An antibody Fv against a DUF2087 domain-containing protein

The target is a DUF2087 domain-containing protein from the tapeworm Schistocephalus solidus, and the sequence used may cover just one domain of it.

Target sequence: MPWVARAALKSRRQHAGKSVVDFQRHLRVLAWQAYPNESLTELEVRILEKFVDGISRPEIRRQFLRDFPSSRKVALDIARREEAIYTACPLVQVSFPSSFGCH

The binder is an antibody Fv, made of a heavy and a light variable domain.

Starting design: VH: QVQLQETGGGLVQPGGSMKISCVTSGFTSSNYDYSWVRQSPGKGLEWVAEILDENDLGTTYYAPSVKGRFTVSRDDSQNMVYLQMNNLRAEDTGIYYCAQSSGYKTFFDYWGQGTTVTVSS VL: DIVLTQTPLTLPVSPGQRATISCRASQSLLGGNGGYLNWYQQKPGQPPKLLVHAASKLASGVPARFSGSGSGTDFTLTIHPVEPEDFATYYCQQFYAERYTFGGGTKLEIK

This is the structural model for those sequences.
């Protein structure tokens, strides 16, 4: 039922422990189920908007709000690179002072 | 018009390695994902690995039974998908199919004929 | 992983009869998950062929005698009337959490 998929897509956010790639994979599936008669171009717009809206890391979201990505591929590439930085530098996750040299 | 053809199967000893290939033809441009699906009399159909299209940065996924041992890759300029299989076990024996999903679907539209991998001492 | 259980394992029928094949999921495919259930036909020596996607949508070129239905945990594939070319093995398949799983198969045999 498309209405069920539309509700799921509307509420879908990146959950704790889910990578940005896996989050976008799921958005891709939900978008197609929610709007099976739309073109891939239209679906790409919906997926990009939901990706930006639902991404969990606030620093990535602020970057997108300031400079909205031109495509889903660009958004995903930026988010994956930023996510790798936070994985490689766990001290950012514990809110240490910015003078700490991680980054 | 879409045709998938697997090659590279054969006999290999346990602990050995093998690389199988899939020729993908009939495409002009693509948002295609590819999977390897294997089949054996004891296990039926089992999804093994997936590689997503360029818009998803060629992201890969693996079944738990093969993760760490198998690597899927693609070369769109050559119309090829590959599966590198390392540390092979008897339970990896089967027919390996290359399967394509188009758009953002979660099913396999097109399948190759399969190539047989036999892991036996 | 979601386990798909198909029944019966073997289904003897005569041409012209109705065949009903069941697929049960180990957890509910509610919400958008109903669109994840698919059916394939496989004849000996051939790869699987897509028959039904999104539980009930026929793939291109599939005859109207095939129909899929169900939601949640219980799904069926119906063939009516069974034709001689329909004797094959049928598999259900789902996608969840970036993984695909298949049912064990149902072999449709001539009675």
């Amino acid at each position: 039922m498309p209405w069920v998929a539309r509700a799921a897509l509307k509420s879908r956010r990146q959950h704790a422990g889910k990578s940005v790639v896996d989050f976008q994979r799921h958005l891709r599936v939900l978008a197609w189920q929610a709007y099976p008669n739309e073109s891939l171009t239209e679906l790409e717009v919906r997926i990009l908007e939901k990706f930006v809206d639902g991404i969990s890391r606030p620093e990535i979201r602020r970057q997108f709000l300031r400079d909205f990505p031109s495509s889903r591929k660009v958004a995903l590439d930026i988010a994956r690179r930023e996510e790798a930085i936070y994985t490689a530098c766990p001290l950012v996750q514990v809110s240490f002072p910015s003078s700490f040299g991680c980054h | 018009q879409v045709q998938l053809q697997e090659t590279g199967g054969g006999l290999v000893q346990p602990g050995g390695s093998m690389k199988i290939s899939c020729v993908t033809s009939g495409f002009t441009s693509s948002n295609y994902d590819y999977s390897w699906v294997r089949q054996s009399p004891g296990k039926g159909l089992e999804w093994v690995a997936e590689i997503l299209d360029e818009n998803d940065l060629g992201t890969t996924y693996y079944a738990p039974s093969v993760k760490g041992r198998f690597t899927v890759s693609r070369d769109d300029s050559q119309n090829m998908v590959y599966l590198q299989m390392n540390n092979l076990r008897a339970e990896d024996t089967g027919i390996y199919y290359c399967a394509q999903s188009s758009g953002y679907k979660t099913f396999f539209d097109y399948w190759g004929q399969g190539t047989t991998v036999t892991v036996s001492s | 992983d979601i386990v798909l259980t198909q029944t019966p394992l073997t289904l003897p029928v005569s041409p012209g009869q109705r065949a009903t094949i069941s697929c049960r999921a180990s957890q509910s495919l509610l919400g958008g998950n109903g669109g994840y259930l698919n059916w394939y036909q496989q004849k000996p020596g051939q790869p699987p062929k897509l028959l039904v996607h999104a539980a009930s949508k026929l793939a291109s070129g599939v005859p109207a005698r095939f129909s899929g239905s169900g939601s949640g945990t219980d799904f069926t594939l119906t063939i009516h009337p069974v034709e001689p070319e329909d004797f094959a093995t049928y598999y259900c398949q789902q996608f969840y959490a970036e993984r695909y799983t298949f049912g064990g198969g149902t072999k449709l045999e001539i009675k």

The site is mostly helical. It presents basic side chains (target R25, R28, R72, K73 and R80), acidic ones (target D22, E44 and D77) and hydrophobic ones (including target V29, W32, L40, I47 and L76). At the start, heavy CDR-H2 lies mainly against the basic residues and L76, CDR-H3 covers much of the hydrophobic surface, and the light chain reaches target D22, R25 and Q33.

Every structure and binding effect described here is a computed prediction, not a measurement. Residues are numbered sequentially along each chain, without an antibody numbering scheme, and binder residues are marked heavy or light. Each candidate is built on the template, meaning the best design so far, and compared with it.

1. In silico, heavy L52->E/heavy T106->L should lower affinity for the target sharply. In the template, heavy L52 in CDR-H2 packs against target R25, and heavy T106 in CDR-H3 rests on target V29. The candidate yields no reliable model of the complex, so its contacts cannot be read. Glutamate might seem a natural partner for arginine, but heavy E50 already pairs with target R25, and the larger leucine may crowd target V29. Either replacement could be responsible, and the starting design stays the template.

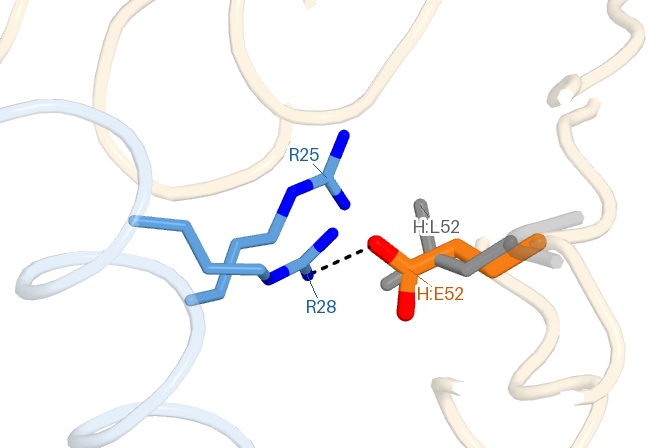
Heavy L52->E beside target R25 and R28, with the old side chain in gray, the new one in orange and target residues in blue. Only one of the repeated predictions is pictured each time, with dashes for its possible hydrogen bonds; some don't hold up in repeat predictions, and the text doesn't count them.

2. Scoring heavy K105->P suggests much poorer binding to the target. The lysine sits in CDR-H3 and lies against target W32, as a long aliphatic stem can do on an indole ring. With proline, no dependable binding pose emerges. Proline shortens the side chain and restricts the backbone, so it plausibly distorts a loop whose neighboring residues also touch the target. The replacement is dropped.

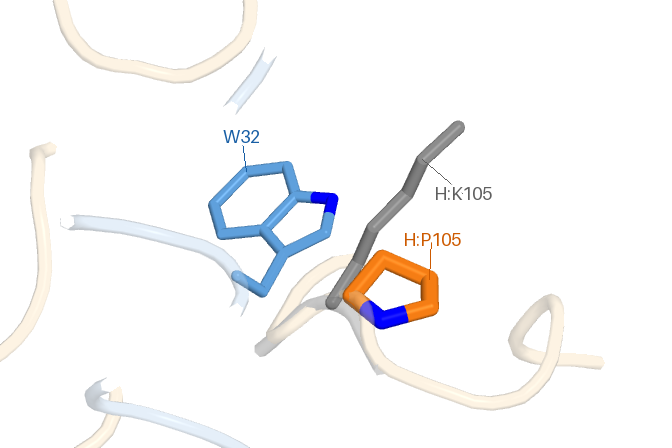
Heavy K105->P next to target W32.

3. The binder carrying heavy S101->T is predicted to outperform the template in binding the target. Neither serine nor threonine makes a lasting target contact from this CDR-H3 position. The gains appear elsewhere: heavy Y61 now packs against target R25, and light F95 against target V29. The effect therefore looks indirect, perhaps because the branched threonine steadies the loop and adjusts how both chains sit. This candidate becomes the template.

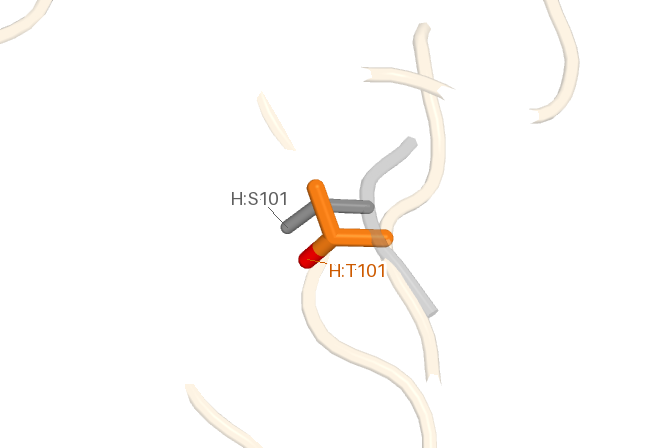
Heavy S101->T, with no target residue near enough to be drawn.

4. Applied to the template, heavy N55->D strongly disfavors binding in the prediction. This CDR-H2 residue only grazes target R72, K73 and L76, and the aspartate does the same, forming no salt bridge with its basic neighbors. Meanwhile heavy D33 loses its salt bridge to target R28, heavy Y61 its packing on target R25, and heavy Y104 its hydrogen bond to target R72. The new charge falls between heavy E54 and D56, where it may strain an already acidic loop. The asparagine is kept.

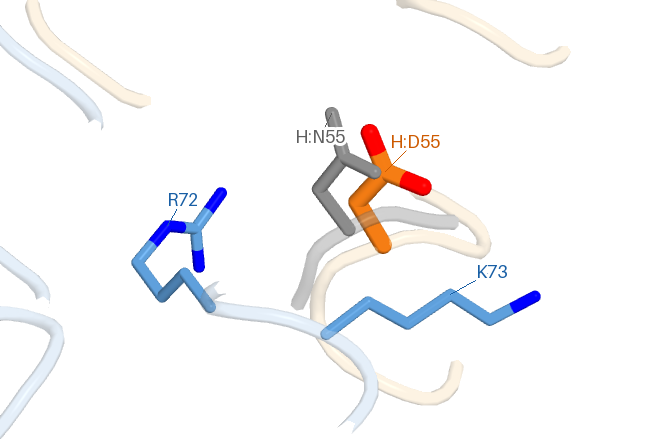
Heavy N55->D near target R72 and K73.

5. With heavy N55->D/light N33->D introduced, the predicted affinity for the target falls steeply. In CDR-L1, light N33 only brushes target R12, H26 and L30, whereas the aspartate forms salt bridges with target R12 and K18 and both hydrogen bonds to and packs against target H26. Light E98 also gains a hydrogen bond to that histidine. Heavy D55, however, remains on the fringe, and the contacts lost in candidate 4 are lost again. Since the heavy replacement does badly alone, it is the likely cause. The new light contacts do not rescue it, their own worth remains unknown, and neither replacement is kept.

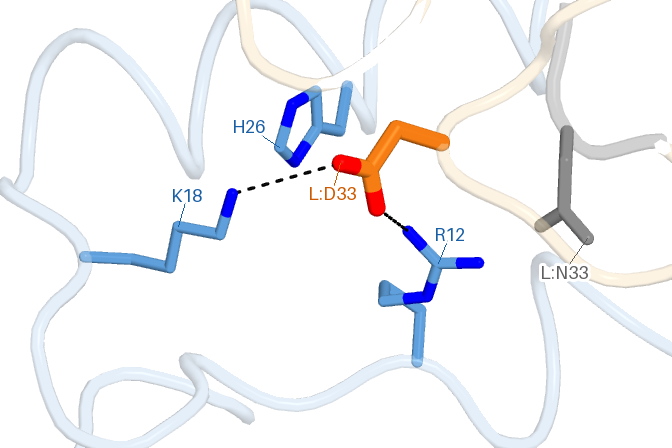
Light N33->D among target R12, K18 and H26.

6. Following heavy D56->S, the binder is expected to bind the target about as tightly as the template. The CDR-H2 aspartate packs against target R28 and forms salt bridges with it and with target R72. Serine instead hydrogen bonds to both arginines and to target Q24, while heavy D53 picks up a salt bridge to target R28. These gains appear to offset the missing charge and the loss of contacts from heavy Y61 to target R25, heavy Y104 to target R72 and the light G34 backbone to target Q33. The template is unchanged.

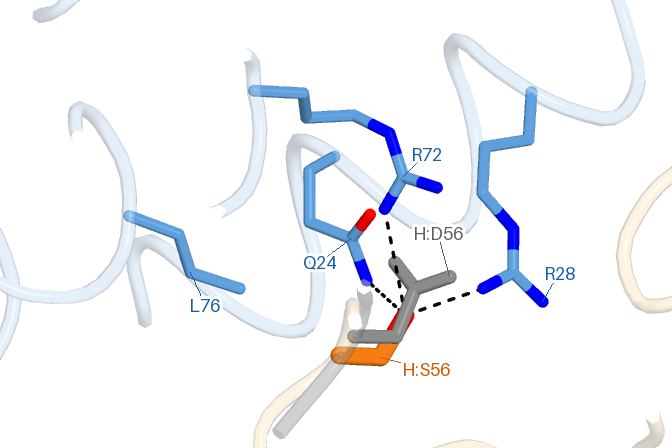
Heavy D56->S with target Q24, R28, R72 and L76.

7. In silico, heavy L52->A should greatly lower affinity for the target. Alanine removes most of the side chain that packs against target R25, and the complex can no longer be modelled with confidence. This time the position changes alone, which suggests that leucine supplies a nonpolar support for the arginine that a methyl group cannot. The change at this position may likewise have been enough to undo candidate 1. Leucine stays.

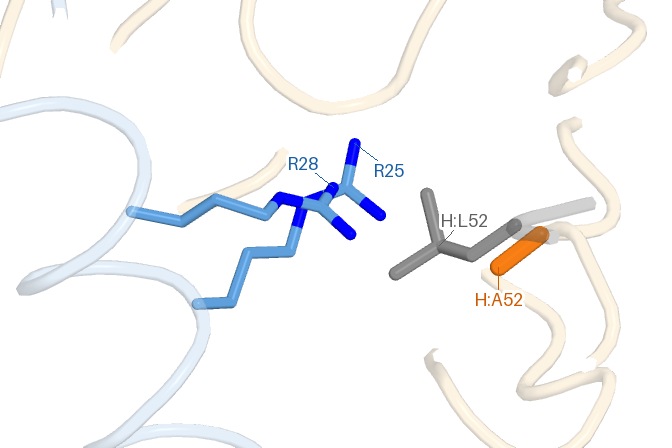
Heavy L52->A facing target R25 and R28.

8. Scoring heavy L57->V/heavy Y104->F suggests far weaker binding to the target. In CDR-H2, leucine packs against target L76, D77 and R80, and the shorter valine no longer reaches D77. In CDR-H3, phenylalanine keeps the tyrosine's packing on target R28, L40 and I47 and extends it to L43 and E44, but has no hydroxyl for the hydrogen bonds to target E44 and R72. Heavy E54 also loses its salt bridge to target K73. The missing hydroxyl is a plausible cause, though the two replacements cannot be separated, and both are dropped.

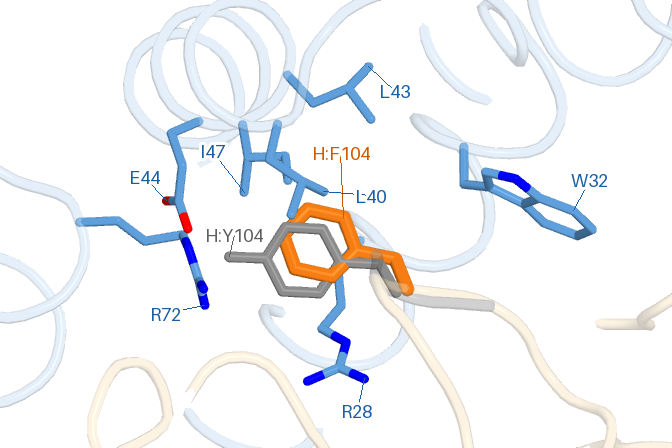
Heavy Y104->F surrounded by target R28, W32, L40, L43, E44, I47 and R72.

9. The binder carrying light G31->D/light E98->N is modelled as binding the target better than the template does. Light position 31, in CDR-L1, has no consistent target contact before or after. Light E98, in CDR-L3, sits close to the like-charged target D22, whereas the neutral asparagine just skims target D22 and R25. Relief of that repulsion is the most visible explanation, although an indirect contribution from light D31 cannot be excluded. Both replacements enter the template.

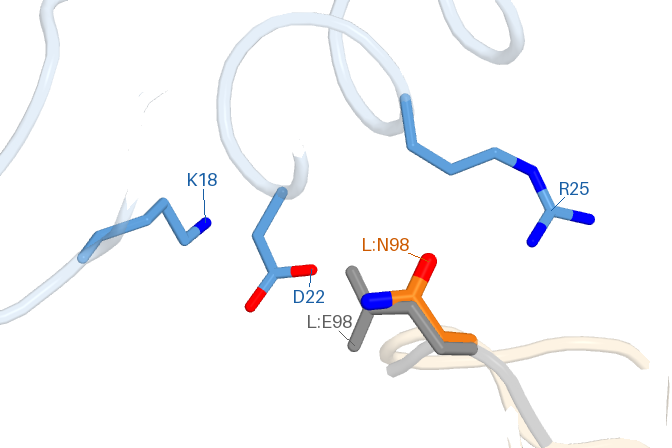
Light E98->N near target K18, D22 and R25.

10. Applied to the updated template, heavy N55->D is computed to disfavor binding heavily. The asparagine lightly touches target Q24, R72, K73 and L76, and the aspartate stays similarly peripheral, without reaching Q24. Light N98 even gains a hydrogen bond to target R25. The losses seen in candidate 4 do not recur, so the contacts do not explain this result. The repeated penalty points to something within the loop, and the replacement is again set aside.

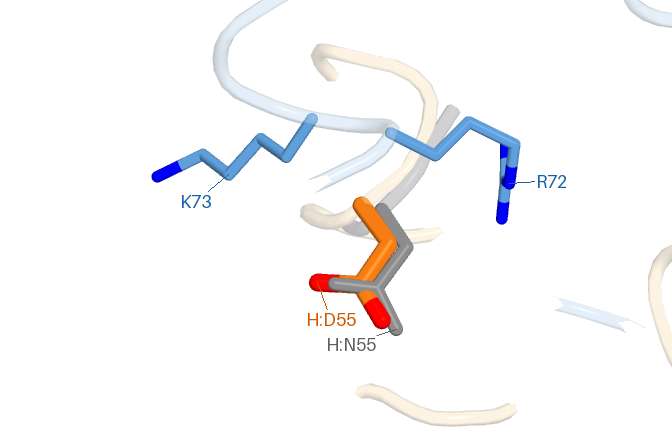
Heavy N55->D alongside target R72 and K73.

11. With heavy N55->F introduced, the modelled affinity for the target drops. The ring packs against target K73, which the asparagine only grazes, but heavy E54 loses its salt bridge to that same lysine. The new contact seems a poor trade. Since a small acid and a large aromatic both fare worse here, asparagine may suit the shape of CDR-H2 in a way neither does. It remains in the template.

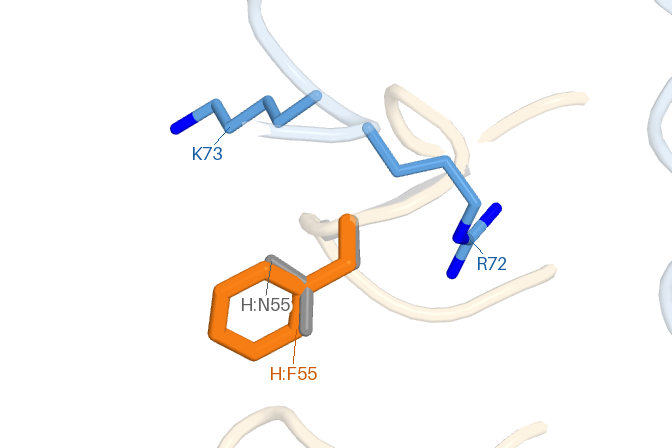
Heavy N55->F beside target R72 and K73.

12. Following heavy L52->I, the binder is predicted to bind the target far less tightly. Isoleucine matches leucine in size and is similarly hydrophobic, but branches nearer the backbone. It makes only glancing contact with target R25 and R28, where leucine packs against R25. Together with the alanine result, this suggests that the position needs leucine's particular shape and reach. The template is retained.

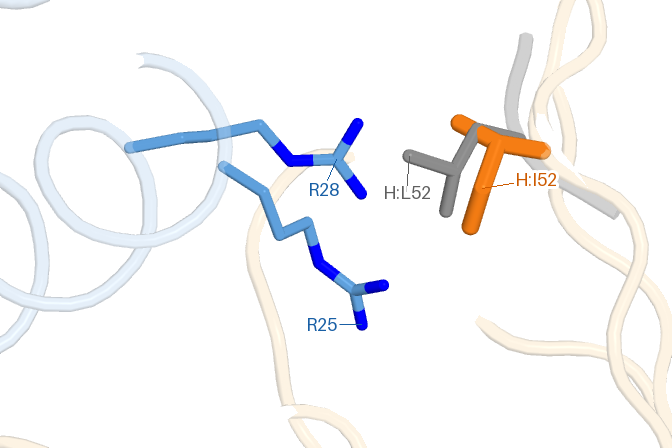
Heavy L52->I opposite target R25 and R28.

13. In silico, heavy Y104->K/light Y100->F should lower affinity for the target. Heavy Y104 packs against target R28, L40, E44 and I47 and hydrogen bonds to target E44 and R72. Lysine keeps only the packing on R28 and brings a positive charge close to both arginines. In CDR-L3, light position 100 has only marginal contact with target R25 as either residue. The lysine is thus the likelier culprit, though it is not tested alone, and neither replacement is carried forward.

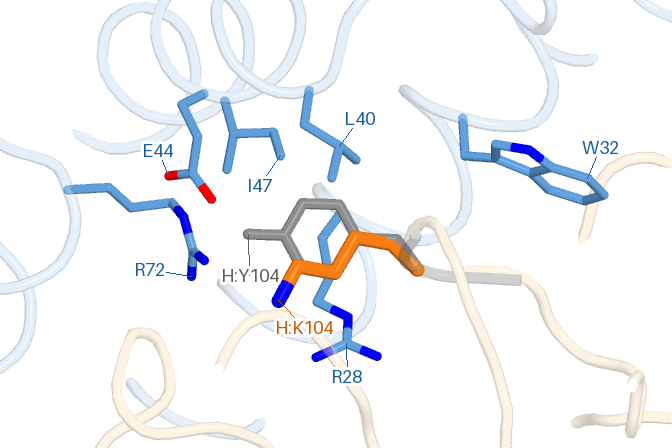
Heavy Y104->K amid target R28, W32, L40, E44, I47 and R72.

14. Scoring light Y36->T suggests better binding to the target. The CDR-L1 tyrosine packs against target Q33 and hydrogen bonds to the backbone of target M1. Threonine gives up both interactions and merely brushes Q33, while light N98 gains a hydrogen bond to target R25. A bond to a probably mobile chain end may be worth little, and removing the ring may let the light chain settle more favorably. This candidate becomes the template.

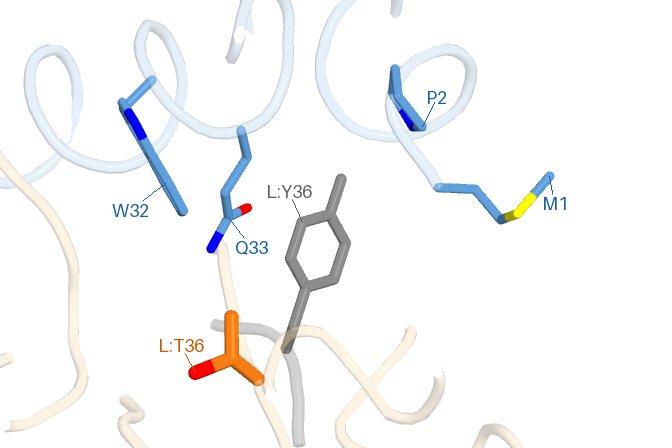
Light Y36->T near target M1, P2, W32 and Q33.

15. The binder carrying light A97->D is predicted to roughly match the template in binding the target. The CDR-L3 alanine has no persistent target contact, and the aspartate only just reaches target K18, without forming a salt bridge. An exposed charge at the rim probably remains solvated and adds little. The template stays as it is.

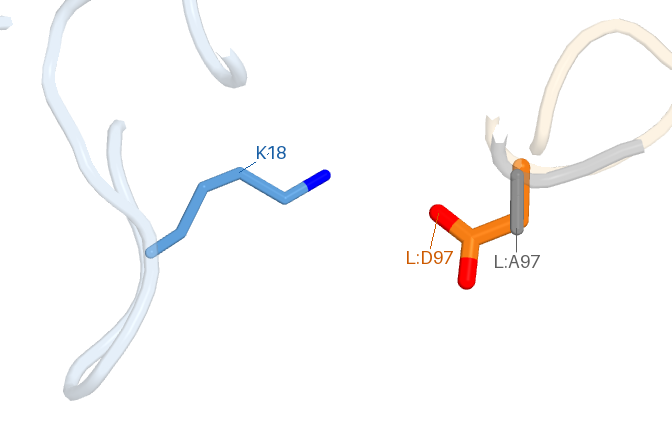
Light A97->D near target K18.

The best design overall is candidate 14, which carries heavy S101->T/light G31->D/light Y36->T/light E98->N. It is predicted to bind far better than the starting design, and its interface is modelled with confidence.

Final design: VH: QVQLQETGGGLVQPGGSMKISCVTSGFTSSNYDYSWVRQSPGKGLEWVAEILDENDLGTTYYAPSVKGRFTVSRDDSQNMVYLQMNNLRAEDTGIYYCAQTSGYKTFFDYWGQGTTVTVSS VL: DIVLTQTPLTLPVSPGQRATISCRASQSLLDGNGGTLNWYQQKPGQPPKLLVHAASKLASGVPARFSGSGSGTDFTLTIHPVEPEDFATYYCQQFYANRYTFGGGTKLEIK

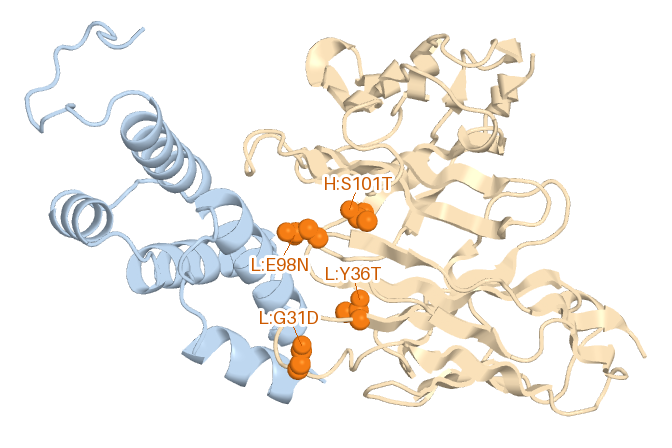
The whole final complex, with the target in pale blue, the binder in pale orange and side chains that differ from the start as orange spheres.

The predictions favor a binder that meets the target's basic residues with well-placed acids and close packing. Heavy D33, E50 and E54 pair with target R28, R25 and K73, respectively. Heavy position 56 bridges target R28 and R72, and serine serves about as well as aspartate there. Heavy position 52 calls for leucine against target R25, and heavy position 55 does best as asparagine despite its slight contact.

On the hydrophobic surface, the models favor keeping heavy Y104, whose ring packs while its hydroxyl bonds to target E44 and R72, and heavy L57 against target L76, although both were changed only in pairs. Heavy K105 and F107 cover target W32, and heavy T106 and light F95 cover target V29. Threonine is preferred at heavy position 101 and light position 36, and a neutral amide at light position 98, adopted together with light D31, suits the space by target D22 and R25.

The predictions argue against proline at heavy position 105, a smaller or differently branched residue at heavy position 52, aspartate or phenylalanine at heavy position 55, and probably like charges facing target D22, R28 or R72. Adding an acid simply because a basic residue is nearby brings no clear predicted gain.